Designing a nanobody against a Veillonella phage tail assembly protein

The starting design is a 116-residue nanobody modelled against a mostly helical site on a phage tail assembly protein from Veillonella, possibly a single domain of it. All structures and binding effects here are computed, and none is measured.

Target: METIKLVKPIMINDKEVSELHFDFNKLTSADFFDLEQESRMLGEITPNIVWGAKYRAMVAVKACKEKIKFEDIRDLMTFKDVAKITEAAANFLQFLD

Starting nanobody: QVQLVESGGGLVQPRGSLRLSCAASGFTFDDYFMSWYRQAPGKEREMVSTISHKGRLTNYSDSVKGRFTISRDNAKNTVYLHMNSLKPEDTAVYYCNALNLPGVPWGQGTQVTVSS

Structure prediction before any mutation:
């Protein structure tokens, strides 16, 4: 479980949220491939998918307990908060192993 | 149980327009991308268009770009396909589906027929 405090609170389903809680360990092997398909439909073009910014955002969407959507990340969060969230997903994906 | 009910098809003249609707139930609608597919007689079902969770991002097959518009209304659990400049090649049964929802049954579809 990873907790990320937002620089700026966001509204999710008419509730103000200032912290997000991520459970990356709940993700399945099916999620690995399904999230690639979804990220490609969002315009992800990175050949090595685990480096894709949209893929990392979708991994975070799937792991988030607060039920955020891609558009919450894209449209409501600060640049710094997006960077924190995608970095958490990248660390889970373990690019340097 | 998951249900997807397509409607709004019909017989139209070339260059005509139709608006398809898909009413969804039995799952959390806004957790999923929604897609339209079509299947012409003797052909495989093909994807036509996809829309993201809140509708900001859309994707279209090359054959329908510029003519079709996908939209969704999450308050009504409904996805739409606005079809303009229809061609005989668009004749098919049209289906909606939730992308990557496990065990999703196809609906009955809605027939679109464009006269030649």
């Amino acid at each position: 479980m990873e907790t990320i405090k937002l620089v700026k609170p966001i509204m999710i389903n008419d509730k103000e949220v200032s912290e997000l809680h991520f459970d990356f360990n709940k993700l399945t092997s099916a999620d690995f491939f399904d999230l690639e398909q979804e990220s490609r439909m969002l315009g992800e073009i990175t050949p090595n998918i685990v480096w894709g910014a949209k893929y990392r955002a979708m991994v975070a969407v799937k792991a988030c307990k607060e039920k955020i959507k891609f558009e919450d990340i894209r449209d409501l969060m600060t640049f710094k908060d997006v960077a924190k969230i995608t970095e958490a997903a990248a660390n889970f994906l373990q690019f340097l192993d | 149980q998951v249900q997807l009910v397509e409607s709004g098809g019909g017989l139209v003249q070339p260059r005509g327009s139709l608006r398809l609707s898909c009413a969804a139930s039995g799952f959390t609608f806004d957790d999923y991308f929604m897609s339209w597919y079509r299947q012409a007689p003797g052909k495989e079902r093909e994807m036509v268009s996809t829309i993201s969770h809140k509708g900001r991002l859309t994707n279209y097959s090359d054959s329908v770009k510029g003519r079709f518009t996908i939209s969704r209304d999450n308050a009504k659990n409904t996805v739409y396909l606005h079809m303009n400049s229809l061609k005989p090649e668009d004749t098919a049964v049209y289906y909606c589906n939730a992308l990557n929802l496990p065990g999703v049954p196809w609906g009955q579809g809605t027939q679109v027929t464009v006269s030649s």

Numbering runs sequentially along each chain, not by an antibody scheme. In the nanobody's CDR1, Asp31 pairs with target Lys69, and Phe33 rests on target Glu38, Leu42 and Met58. CDR2 hydrogen-bonds to target Glu71 and forms salt bridges with Asp72 and Asp75. CDR3 meets target Asp34, Gln37, Glu38 and Met41. Each round makes replacements in the parent sequence, the best nanobody so far.

1. What does Leu99→Trp do in CDR3? Result: It is predicted to be neutral, and the parent stays. Leucine lies against target Gln37 and Met41. The larger tryptophan also reaches Glu38, with no evident benefit.

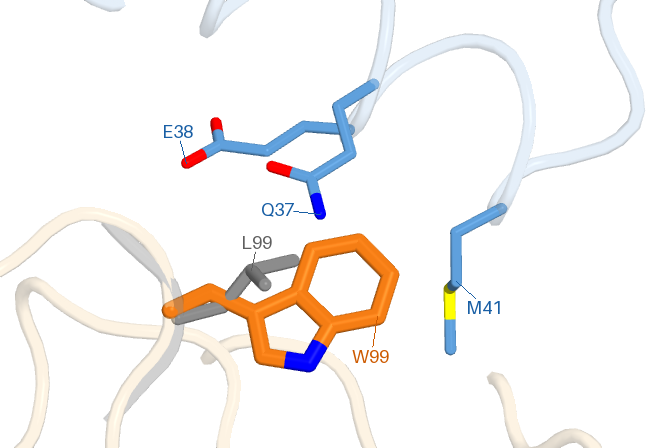
Leu99→Trp beside target Gln37, Glu38 and Met41, with the old side chain gray, the new one orange and target residues blue. Here and below, any dashes link polar atoms that lie close in one sampled model; the description keeps to bonds found in a majority of the models.

2. How does Phe33→Tyr/Asn59→Val fare? Result: Predicted affinity rises, and this becomes the parent. Tyr33 keeps target Glu38 and Leu42 but loses Met58, while Val59 settles against target Met41, which asparagine only grazed. Binder Arg56 gains a hydrogen bond to the target Glu71 backbone and no longer sits near the like-charged Arg74; binder Asn100 loses its bond to target Glu38. Better nonpolar cover of Met41 may contribute, but neither replacement is tested alone.

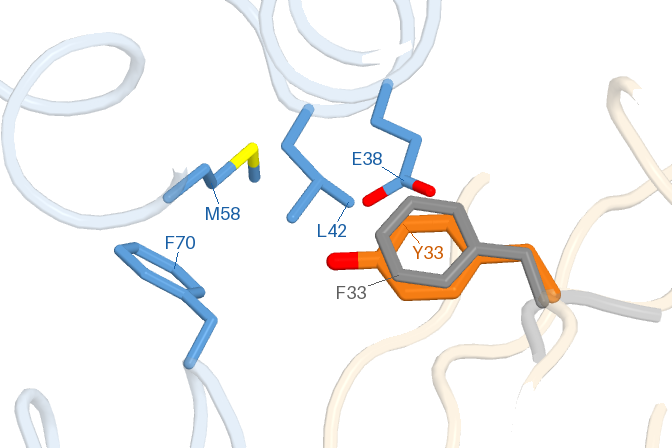
Phe33→Tyr with target Glu38, Leu42, Met58 and Phe70.

3. What follows from Arg56→Lys/Asn100→Asp? Result: Computed binding goes down, so the pair is dropped. Lysine keeps arginine's salt bridge to target Asp75, but loses the one to Asp72 and a hydrogen bond to the Glu71 backbone. Asp100 gives up asparagine's bond to the target Asp34 backbone and puts negative charge near Asp34 and Glu38. Either change could be responsible.

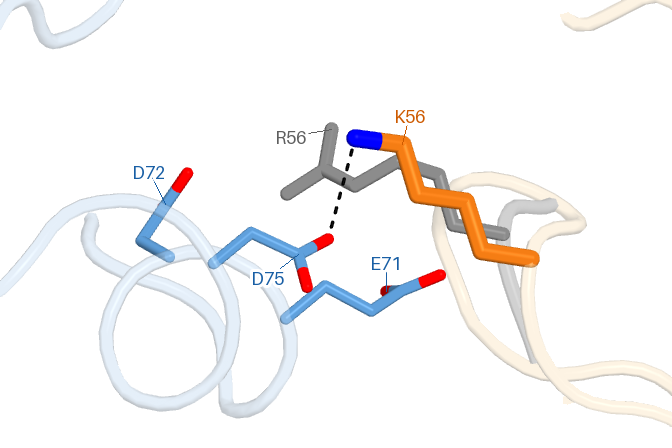
Arg56→Lys with target Glu71, Asp72 and Asp75.

4. What is the effect of His53→Tyr in CDR2? Result: It is predicted to be strongly deleterious and is rejected. Histidine leans on target Lys69 and bonds to Glu71 through its own backbone. The variant cannot be placed reliably on the target, perhaps because the longer ring does not fit.

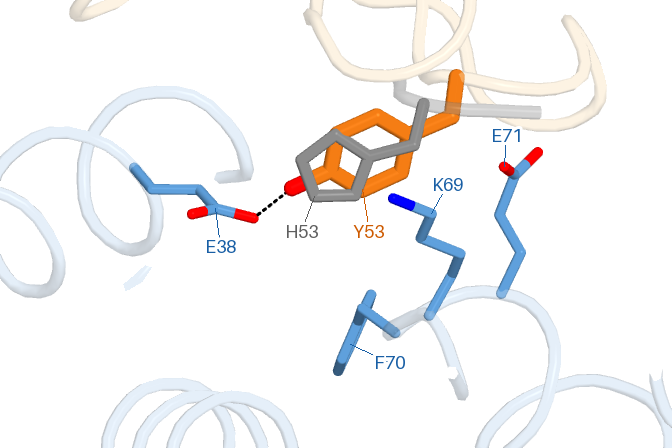
His53→Tyr with target Glu38, Lys69, Phe70 and Glu71.

5. How does Leu99→Met compare? Result: It is expected to help, and Met99 joins the parent sequence. In the current parent, leucine contacts target Gln37 and Glu38; methionine adds Met41. Tryptophan reached all three without gain, so a slim, flexible chain may simply fit this helix better.

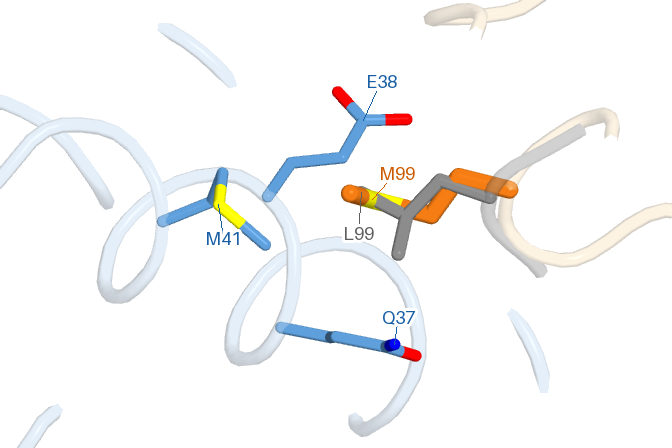
Leu99→Met with target Gln37, Glu38 and Met41.

6. What happens with Ser52→Asp in CDR2? Result: Predicted affinity falls sharply, and serine stays. Its hydroxyl hydrogen-bonds to target Glu71. Aspartate would set one carboxylate against another, a likely reason why no dependable binding arrangement emerges.

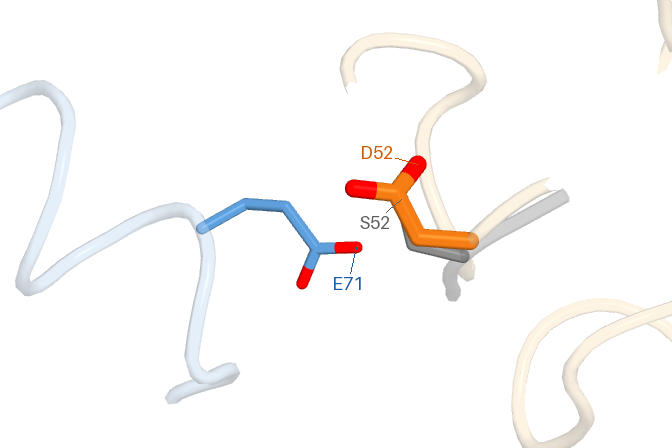
Ser52→Asp with target Glu71.

7. What does Leu57→Trp do in CDR2? Result: Computed binding goes down steeply, and the replacement is discarded. Leucine nestles among target Leu42, Phe70, Glu71 and Arg74. With tryptophan the modelled complex becomes uncertain, suggesting too little room for a bulky ring.

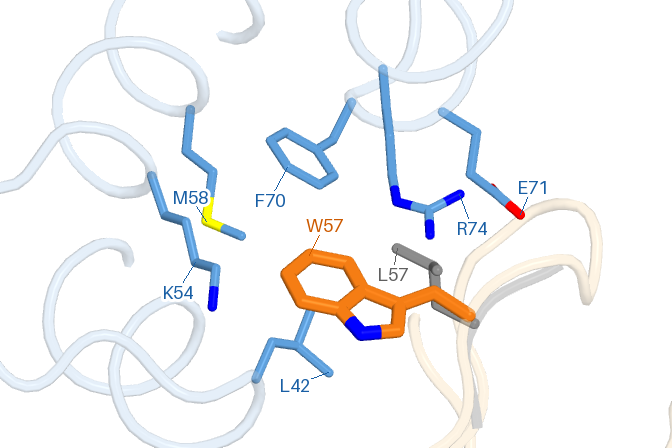
Leu57→Trp with target Leu42, Lys54, Met58, Phe70, Glu71 and Arg74.

8. How does Met99→Tyr fare? Result: It is expected to hurt badly, so methionine remains. Tyrosine hydrogen-bonds to target Gln37 but leaves Glu38 and Met41. Despite some new contacts elsewhere, binder Val59 also loses Met41, Arg56 its salt bridge to Asp72, and Asn100 its bond to Asp34. The new polar contacts apparently cannot repay these losses.

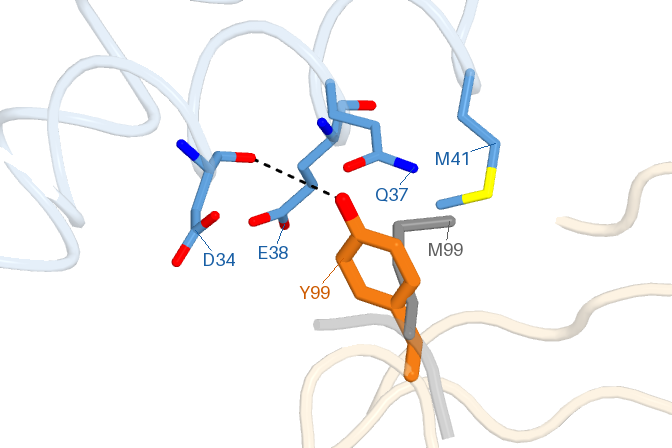
Met99→Tyr with target Asp34, Gln37, Glu38 and Met41.

9. What follows from Ser52→Thr? Result: Computed binding goes up, making this the new parent. Threonine preserves the hydrogen bond to target Glu71 and adds packing against Glu71 and Leu42, although binder Leu57 lets go of Leu42. The extra methyl group probably fills space while the uncharged hydroxyl keeps its role.

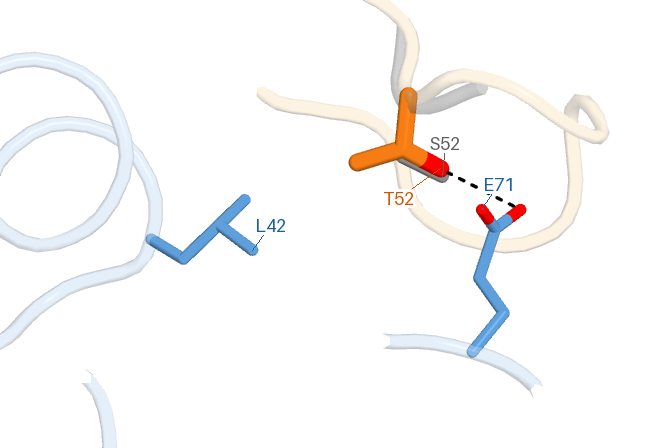
Ser52→Thr with target Leu42 and Glu71.

10. What is the effect of Asp30→Ala in CDR1? Result: Predicted affinity is essentially unchanged, and the parent is retained. Both residues only brush target Lys69, so there seems to be little to lose.

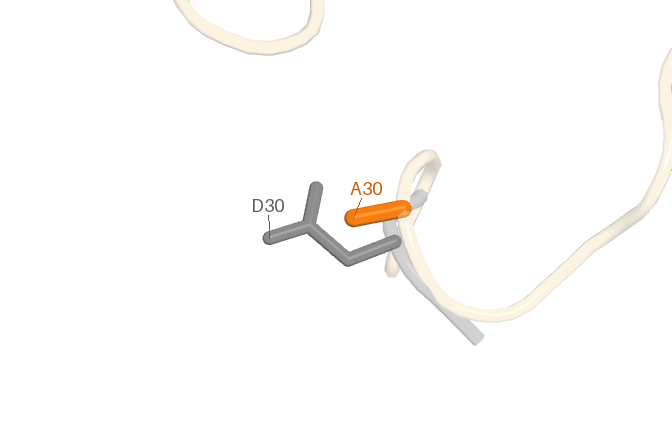
Asp30→Ala, with no target residue near enough to draw.

11. How does Tyr33→Gly/Leu57→Phe compare? Result: The pair is predicted to be severely deleterious and is set aside. Glycine removes the ring lying on target Glu38 and Leu42, while phenylalanine adds bulk where leucine meets Phe70, Glu71 and Arg74. No trustworthy complex is obtained, and a cavity, crowding or both could be the cause.

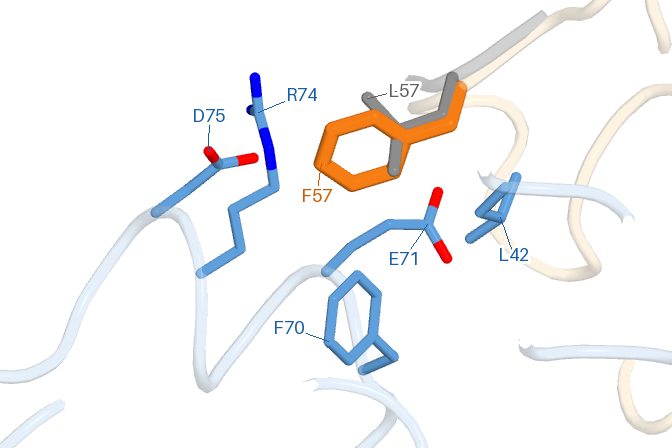
Leu57→Phe, overlaid on the parent's pose, with target Leu42, Phe70, Glu71, Arg74 and Asp75.

12. What happens with Asp31→Tyr in CDR1? Result: Predicted affinity falls, and aspartate stays. Its salt bridge to target Lys69 gives way to a glancing contact, which suggests that the lysine prefers a short polar partner.

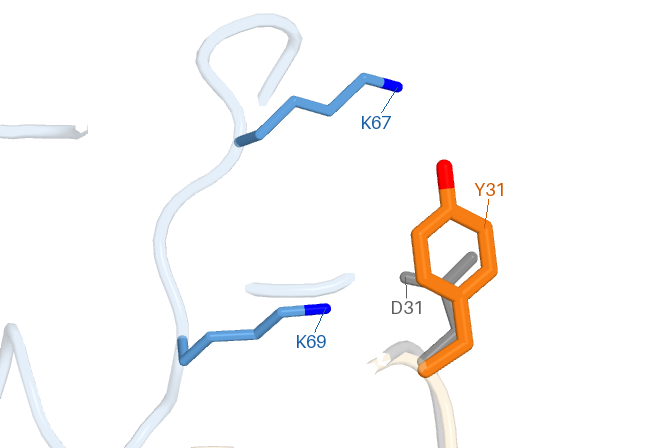
Asp31→Tyr with target Lys67 and Lys69.

13. What does Asn100→Val do in CDR3? Result: Computed binding goes down by a wide margin, so the parent stands. Valine touches target Asp34 and Gln37, but its side chain cannot make asparagine's hydrogen bond to the Asp34 backbone. That bond may anchor the loop.

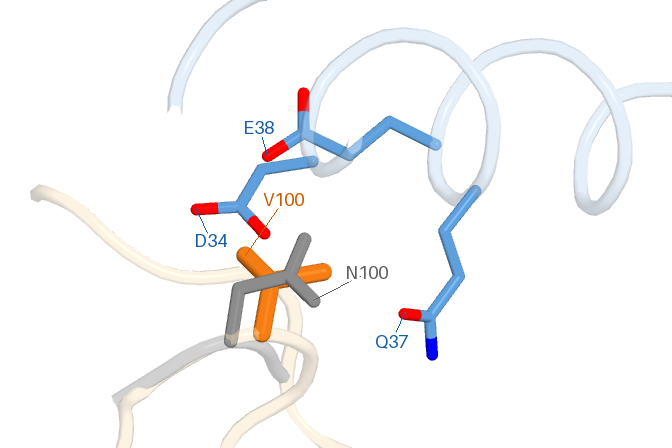
Asn100→Val with target Asp34, Gln37 and Glu38.

14. How does Tyr33→His fare? Result: It is expected to hurt greatly and is not kept. The nanobody no longer has a well-defined placement. A smaller, more polar ring may cover target Glu38 and Leu42 less well than tyrosine or the original phenylalanine.

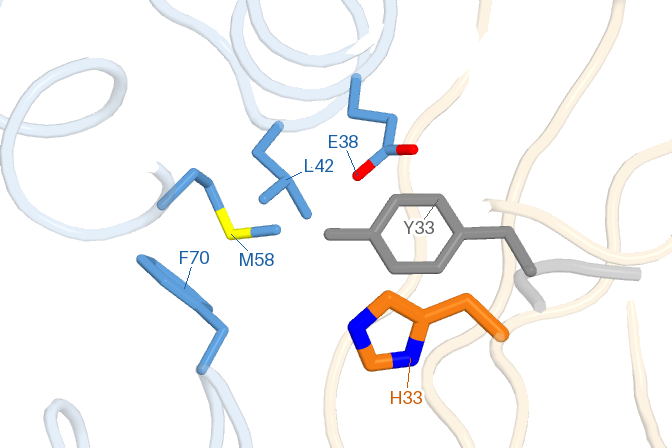
Tyr33→His with target Glu38, Leu42, Met58 and Phe70.

15. What follows from Asp30→Trp/Asn100→Lys? Result: Predicted affinity falls a long way, and both are dropped. Trp30, like aspartate, hardly meets target Lys69. Lys100 gains a salt bridge to target Asp34 and a hydrogen bond to Gln37, and binder Tyr33 adds contacts with Glu38 and Met41. These gains leave the outcome unexplained. The bond to the Asp34 backbone is again missing, a plausible cause, though Trp30 cannot be excluded.

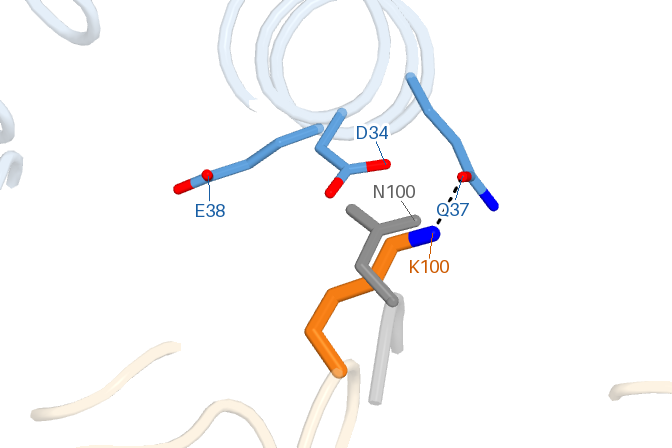
Asn100→Lys with target Asp34, Gln37 and Glu38.

16. What is the effect of Met99→Gln? Result: It is predicted to be highly deleterious, leaving the parent unchanged. Glutamine hydrogen-bonds to target Gln37 and still touches Met41, but loses Glu38. Binder Tyr33 also comes off Leu42, and Val59 off Met41. As with tyrosine, a polar tip here seems to disturb the surrounding packing.

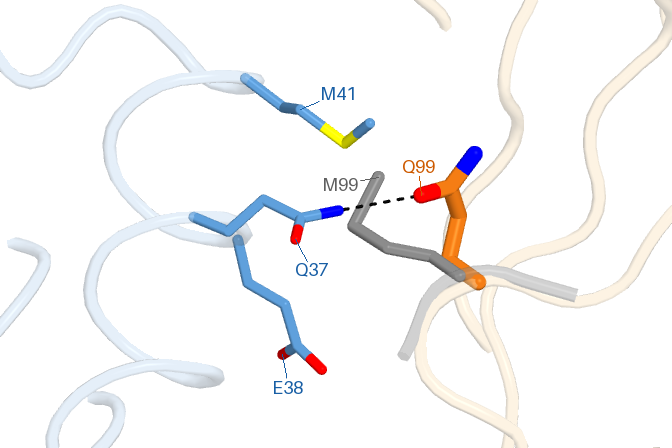
Met99→Gln with target Gln37, Glu38 and Met41.

17. How does Asp31→Asn compare? Result: Computed binding holds about level, and Asp31 is retained. A hydrogen bond to target Lys69 replaces the salt bridge. Taken with the tyrosine result, this suggests that the polar contact matters more than the charge.

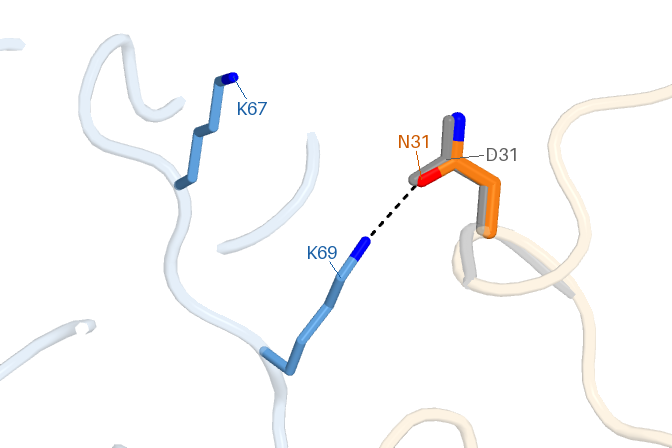
Asp31→Asn with target Lys67 and Lys69.

18. What happens with Asp30→Thr? Result: It is predicted to be neutral and is not carried forward. Threonine stays at the fringe of target Lys69, as aspartate does. Binder Lys54 gains packing on target Asp72 without apparent benefit.

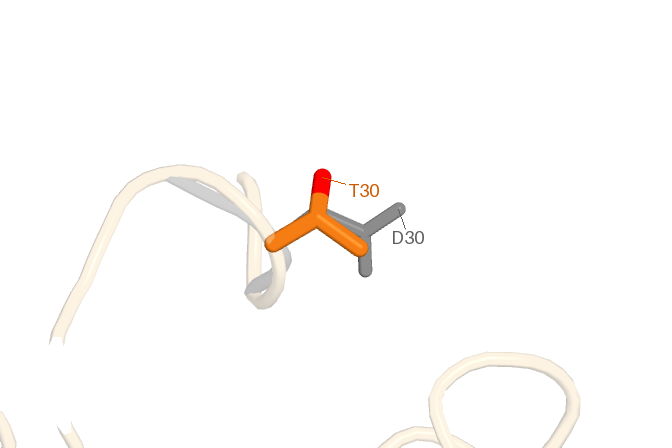
Asp30→Thr, with no target residue within drawing range.

19. What does Gly55→Leu do in CDR2? Result: Predicted affinity falls drastically, and glycine stays. Its backbone hydrogen-bonds to target Glu71, whereas the leucine variant yields no credible arrangement. The loop may need a backbone shape that glycine adopts easily, or may lack room for a side chain.

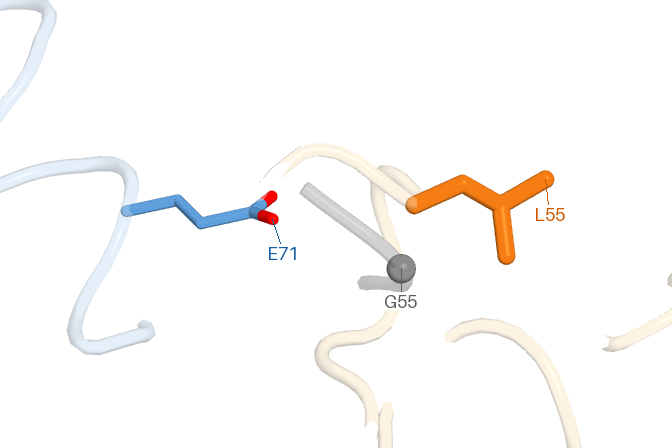
Gly55→Leu with target Glu71.

The best design is the parent from round 9, carrying Phe33→Tyr/Ser52→Thr/Asn59→Val/Leu99→Met. Its interface is modelled with confidence, and its predicted binding is far better than that of the starting nanobody.

Final nanobody: QVQLVESGGGLVQPRGSLRLSCAASGFTFDDYYMSWYRQAPGKEREMVSTITHKGRLTVYSDSVKGRFTISRDNAKNTVYLHMNSLKPEDTAVYYCNAMNLPGVPWGQGTQVTVSS

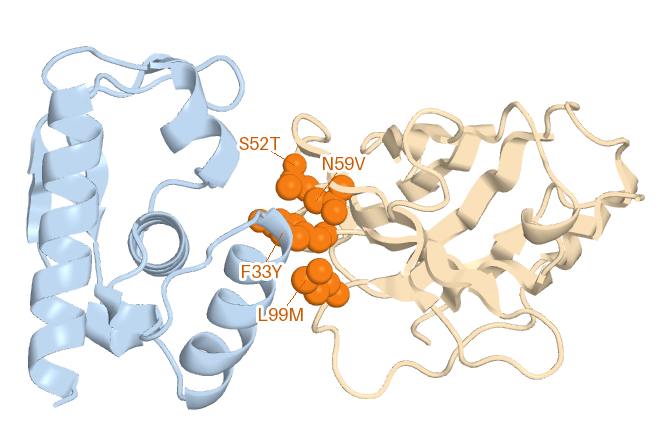
The whole final complex, with the target pale blue, the binder pale orange and side chains that differ from the start as orange spheres.

For this target, the predictions favor a CDR2 that surrounds target Glu71 with hydrogen bonds, from a small hydroxyl side chain at 52, preferably threonine, and from the backbone of residues 53 to 56. They favor keeping His53 and Gly55, while binder Lys54 and Arg56 supply positive charge for target Asp72 and Asp75.

Around the target's nonpolar Met41, Leu42 and Phe70, the preferred binder residues are tyrosine at 33 with valine at 59, leucine at 57 and methionine at 99. At the edges, binder Asn100 suits the target Asp34 backbone, and aspartate or asparagine at 31 suits target Lys69. Binder position 30 tolerates small replacements.

The predictions argue against acidic binder residues facing the target's carboxylates, larger side chains at 53, 55 and 57, histidine at 33, and tyrosine or glutamine at 99. They also disfavor trading established packing or a backbone hydrogen bond for a new polar contact.